# Refining an antibody Fv against TusD

The target is the sulfurtransferase complex subunit TusD from Thalassotalea, possibly just one domain of it.

Target sequence: MKTIAVMITSSPLSNLTATSIALVEQLAARYDTEVIGVFFYQEGALNASASTAIPADEYQTIKQWQTLHQAHSIPLHLCITAAEKRGLSDDWQDSTNILPEFTVSGLGEFVSLYSAADQVIQL

Starting Fv: VH: EVQLVESGGGLVQPGGSLRLSCAASEFYVSDREMSWVRQAPGKGLEWVSVIYFSGSIYYADSVKGRFTISRDNSKNTLYLQMNSLRAEDTGVYYCARLFKNAFLYWGQGTLVTVSS VL: DIQMTQSPSSLSASVGDRVTITCQASQDISNYLNWYQQKPGKAPKLLIFDADYLLTGVPSRFSASGSGTDFTFTISSLQPEDIATYYCHQYYSNRWTFGQGTRLEIK

Numbering runs sequentially along each chain, without an antibody numbering scheme. All structures and outcomes here are computed, so statements about binding are predictions, not measurements.

The heavy chain makes most of the starting contacts. Its Arg32 and Arg97 form salt bridges with target Glu34, while its Asp31, Glu33 and Phe53 meet the target's Ser73–Pro75 loop. Target Tyr31, on another loop, lies against heavy-chain Phe99 and Lys100 and light-chain Phe49, Asp50 and Tyr53.

Each variant is built on and compared with the parent, the best design so far.

## Heavy-chain F53L and light-chain Y91H

Heavy-chain Phe53, in CDR-H2, packs against target His69, Ser73, Ile74 and Pro75. Light-chain Tyr91 has no consistent target contact. The variant ranks far lower, and no reliable pose emerges. Either replacement could be responsible.

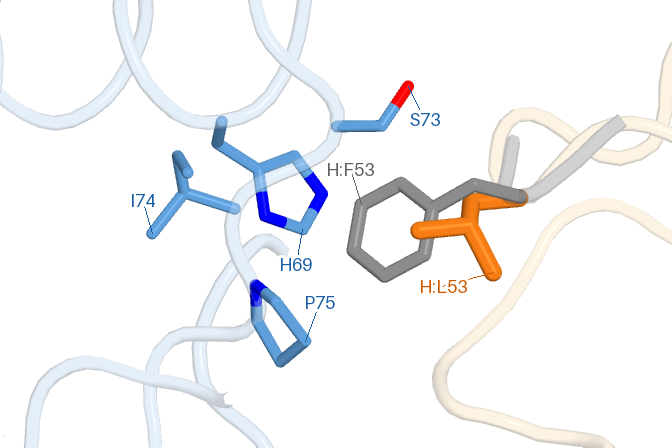
Heavy-chain F53L overlaid on the parent's pose near target His69 and Ser73–Pro75, with the old side chain gray, the new one orange and target residues blue. In every panel, a dashed line is a polar contact in that particular model; the text follows the consensus of the predictions, so the two can differ.

## Light-chain D50I and Y53I

Both CDR-L2 residues rest against target Tyr31, and Asp50 also hydrogen-bonds to it. The pair is expected to reduce affinity, and the binding geometry becomes uncertain. Isoleucine's side chain cannot hydrogen-bond, which may account for some of the drop.

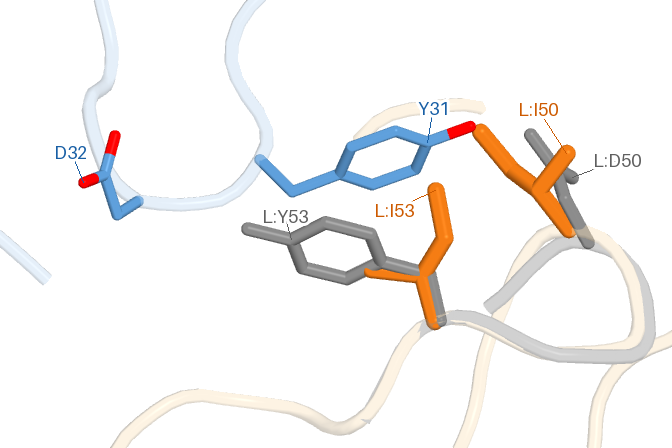
Light-chain D50I and Y53I superimposed on the parent's pose beside target Tyr31 and Asp32.

## Heavy-chain E33D and F53L

Glu33 hydrogen-bonds to target Ser73, and Phe53 lies against the same loop. This variant ranks much lower, with no dependable pose. Both side chains shrink, which might loosen the fit, but there are no contacts to confirm that.

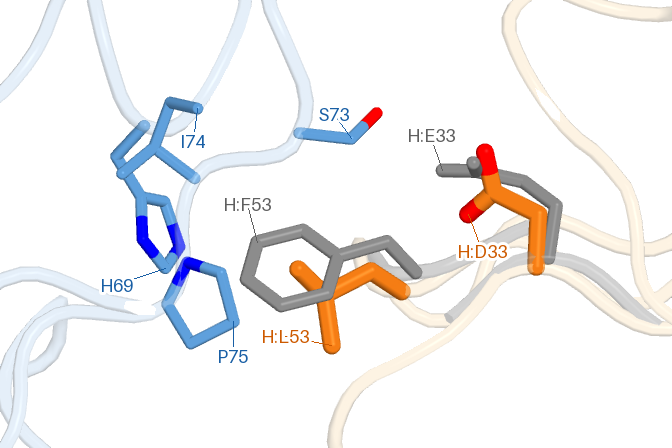
Heavy-chain E33D and F53L on the parent's pose, with target His69 and Ser73–Pro75.

## Heavy-chain R97S and F99Y

In CDR-H3, Arg97 pairs with target Glu34, and Phe99 contacts target Met1, Tyr31 and Glu34. Predicted affinity falls sharply, and the complex cannot be modelled with confidence. Serine cannot supply the salt bridge, a plausible cause, though the added hydroxyl at 99 may also matter.

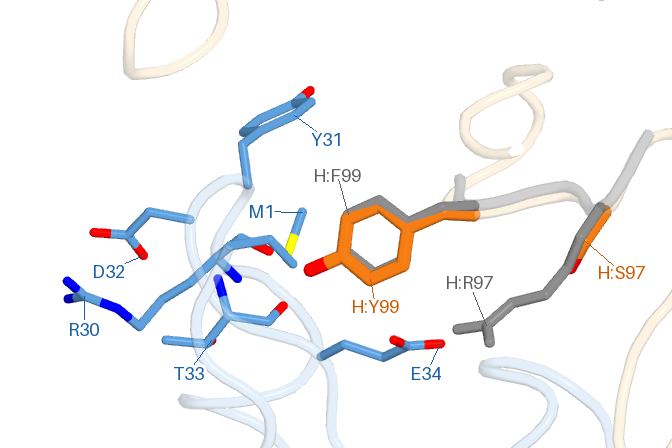
Heavy-chain R97S and F99Y overlaid on the parent's pose near target Met1 and Arg30–Glu34.

## Heavy-chain F53L and S56D

Phe53 covers target His69 and Ser73–Pro75, while nearby Ser56 makes no lasting contact. The variant ranks higher and becomes the parent.

Leu53 keeps the same partners, so an aromatic ring appears unnecessary there. Asp56 stays clear of the target. Since F53L also appears in the much poorer variants above, its companion replacement seems to matter, although the contacts don't show how.

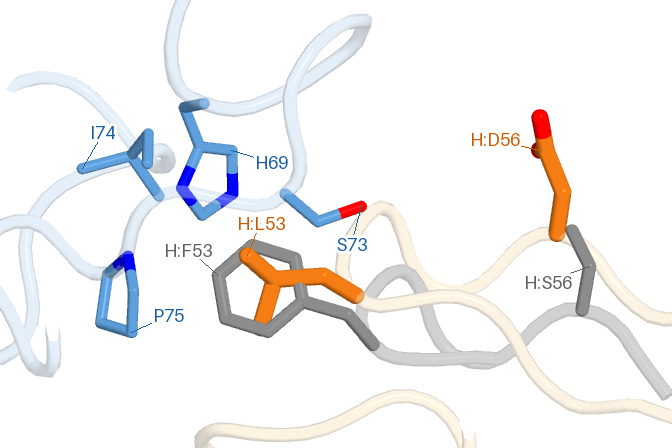
Heavy-chain F53L and S56D, with target His69 and Ser73–Pro75.

## Heavy-chain E33Y and F99D

Glu33 bonds to target Ser73, and Phe99 sits against target Met1, Tyr31 and Glu34. A large loss of affinity is expected, and no convincing pose is found. Tyrosine may be too bulky at 33, while aspartate at 99 would trade nonpolar packing for a negative charge near Glu34.

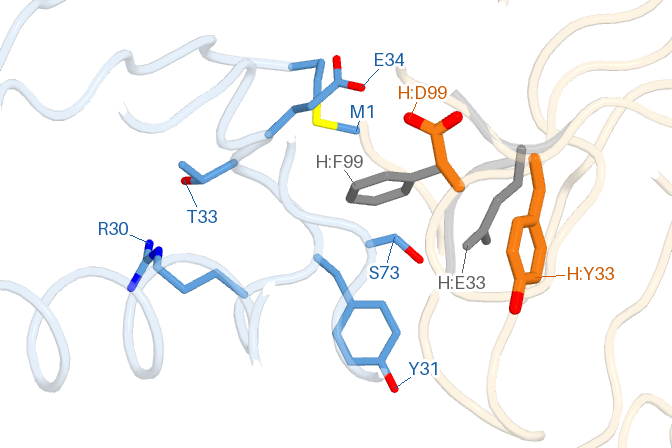
Heavy-chain E33Y and F99D laid onto the parent's pose near target Met1, Tyr31, Glu34 and Ser73.

## Heavy-chain L53Y and S54Y

Leu53 contacts target His69 and Ser73–Pro75, and Ser54 only grazes His69. The variant ranks far below the parent, and its placement is uncertain. Adjacent tyrosines may crowd this surface.

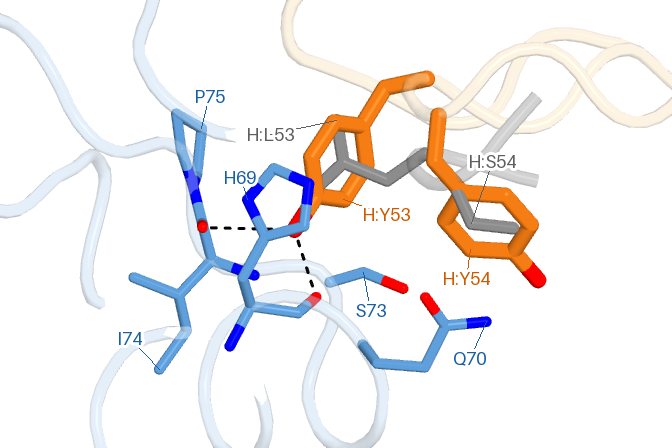
Heavy-chain L53Y and S54Y beside target His69, Gln70 and Ser73–Pro75.

## Heavy-chain F99E and light-chain Y53F

Heavy-chain Phe99 touches target Met1, Tyr31 and Glu34, and light-chain Tyr53 also leans on Tyr31. Together the replacements are expected to reduce affinity greatly, and they yield no trustworthy pose. As with F99D, an acid near Glu34 is a likely problem, though the lost hydroxyl is not tested separately.

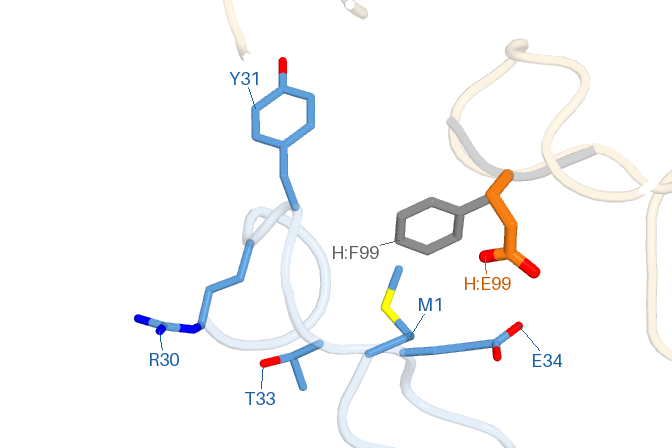
Heavy-chain F99E superimposed on the parent's pose near target Met1, Tyr31 and Glu34.

## Light-chain F49L and Y53H

Framework residue Phe49 and CDR-L2 residue Tyr53 both pack against target Tyr31. This pair is expected to enhance affinity and is carried forward. Leu49 and His53 retain that packing. The smaller side chains may fit around the target's ring more comfortably.

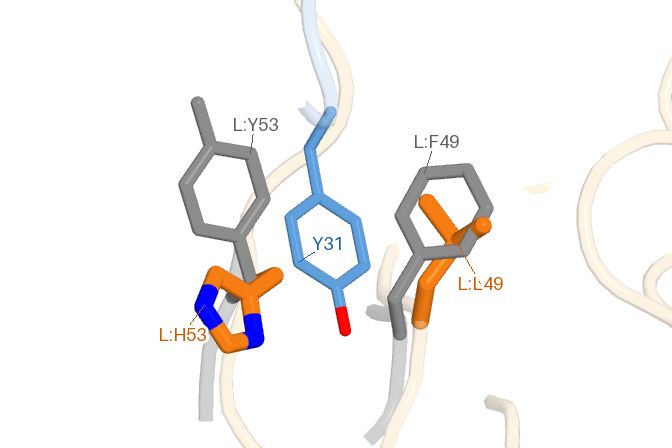
Light-chain F49L and Y53H next to target Tyr31.

## Light-chain Y32E

Tyr32, in CDR-L1, has no persistent contact with the target. The variant ranks higher and is the new parent. Glu32 makes no steady contact either, so the contacts leave this gain unexplained.

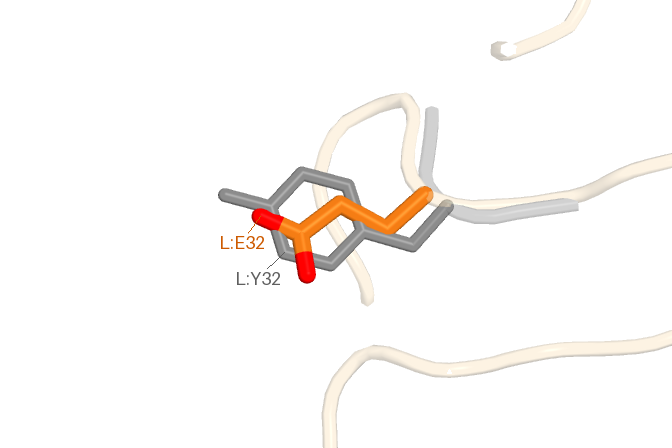
Light-chain Y32E, with no target residue near enough to draw.

## Heavy-chain D31L and light-chain H53Y

Heavy-chain Asp31 packs on target Pro75 and hydrogen-bonds to His77 in the following strand. Light-chain His53 contacts target Tyr31. The combination ranks far lower.

Leu31 touches Pro75 and His77 without the hydrogen bond, and the restored Tyr53 still meets Tyr31. Heavy-chain Tyr28 shifts from target Leu113 to Ser112, suggesting a small rearrangement. This variant alone cannot separate the replacements.

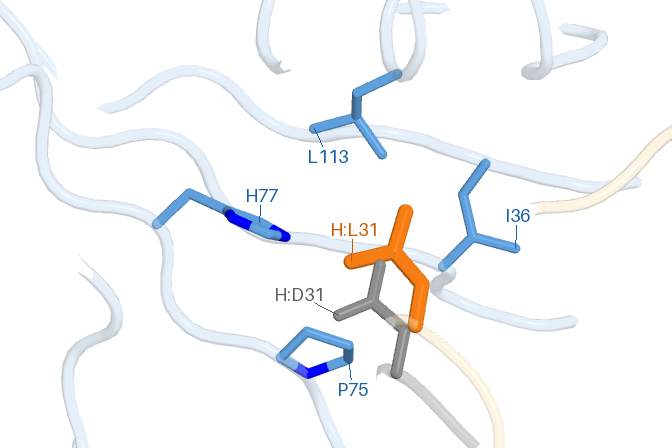
Heavy-chain D31L among target Ile36, Pro75, His77 and Leu113.

## Heavy-chain D31L and E33D

Asp31 contacts target Pro75 and bonds to His77, while Glu33 bonds to target Ser73. Affinity is expected to improve, and both replacements join the parent.

Leu31 lies against Pro75 and His77, and the shorter Asp33 still reaches Ser73. Nonpolar packing apparently can stand in for the His77 hydrogen bond. That casts suspicion on light-chain H53Y in the previous variant, unless Leu31 needs Asp33 beside it. E33D also fared badly in the starting background, so context seems important.

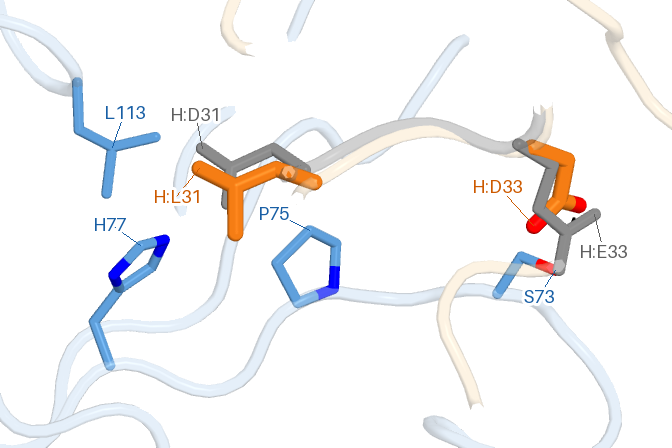
Heavy-chain D31L and E33D with target Ser73, Pro75, His77 and Leu113.

## Light-chain L49S

Leu49 rests against target Tyr31. With serine, the variant ranks lower. Ser49 still touches Tyr31, but heavy-chain Phe99 loses a contact it has in the parent with target Thr33. A small polar residue probably gives this cluster less support than leucine does.

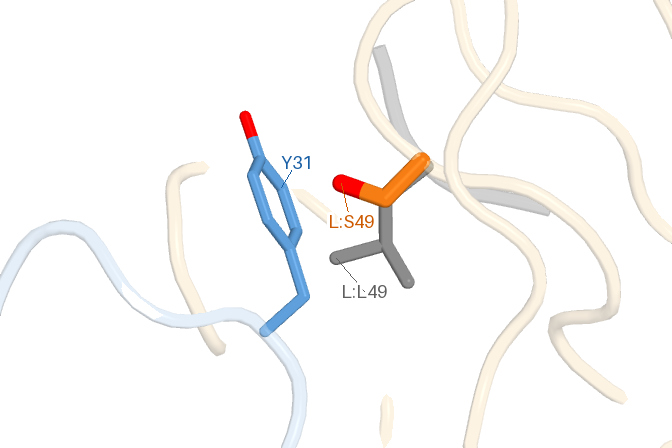
Light-chain L49S beside target Tyr31.

## Heavy-chain D33N and K100R

Asp33 hydrogen-bonds to target Ser73. Lys100 packs on target Tyr31 and bonds to the backbone of Ala28 and Arg30, at the end of a helix. The variant is expected to reduce affinity substantially.

Asn33 keeps the Ser73 bond. Arg100 bonds to the Ala28 and Ala29 backbone and to Tyr31, which it still packs against, but loses Arg30. Heavy-chain Tyr28 gains contact with target Ser112. Lysine's compact amine may suit the helix end better, or the charge at 33 may matter.

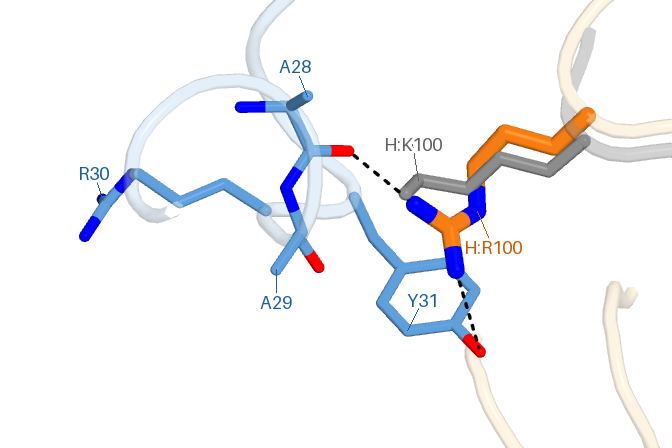
Heavy-chain K100R near target Ala28, Ala29, Arg30 and Tyr31.

## Light-chain D50N and L55Y

Asp50 packs against and hydrogen-bonds to target Tyr31, while Leu55 just brushes target Met1. The variant ranks below the parent. Asn50 preserves both interactions and Tyr55 packs on Met1, so the contacts don't explain the decline. A neutral amide may be a weaker hydrogen-bond partner than a carboxylate.

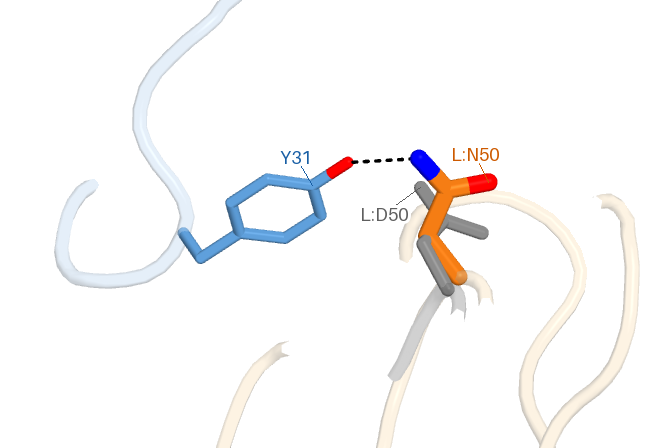
Light-chain D50N beside target Tyr31.

## The resulting design and what TusD wants

The best design carries heavy-chain D31L, E33D, F53L and S56D with light-chain Y32E, F49L and Y53H. It ranks far higher than the start, and its interface is predicted with confidence.

Final Fv: VH: EVQLVESGGGLVQPGGSLRLSCAASEFYVSLRDMSWVRQAPGKGLEWVSVIYLSGDIYYADSVKGRFTISRDNSKNTLYLQMNSLRAEDTGVYYCARLFKNAFLYWGQGTLVTVSS VL: DIQMTQSPSSLSASVGDRVTITCQASQDISNELNWYQQKPGKAPKLLILDADHLLTGVPSRFSASGSGTDFTFTISSLQPEDIATYYCHQYYSNRWTFGQGTRLEIK

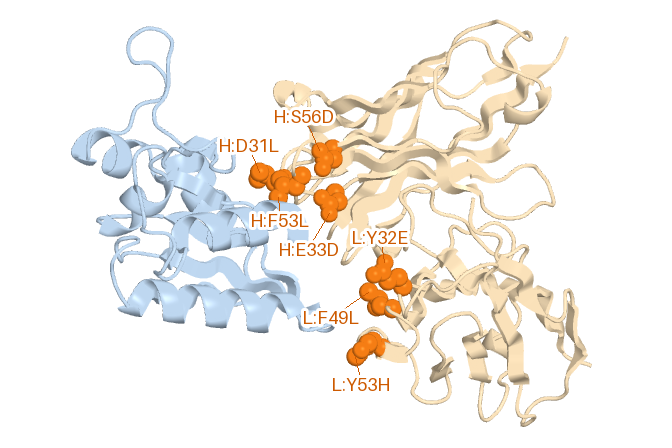
The final complex, with the target pale blue, the binder pale orange and side chains that differ from the start as orange spheres.

Around target Tyr31, the predictions favor close packing from heavy-chain Phe99 and light-chain Leu49 and His53, with a hydrogen bond from light-chain Asp50. They favor keeping heavy-chain Lys100 at the neighboring helix end, and heavy-chain Arg32 and Arg97 as positive partners for target Glu34.

Along target His69 and Ser73–His77, the favored combination is medium-sized nonpolar side chains at heavy-chain 31 and 53, with a short acid at 33 bonding to Ser73. The best design also has acids at heavy-chain 56 and light-chain 32, with no evident contact role.

The predictions argue against serine at light-chain 49. Acids at heavy-chain 99, paired tyrosines at heavy-chain 53 and 54, arginine at heavy-chain 100, and removing the charge at heavy-chain 33 or 97 or light-chain 50 also look best avoided, though that evidence comes entirely from paired replacements.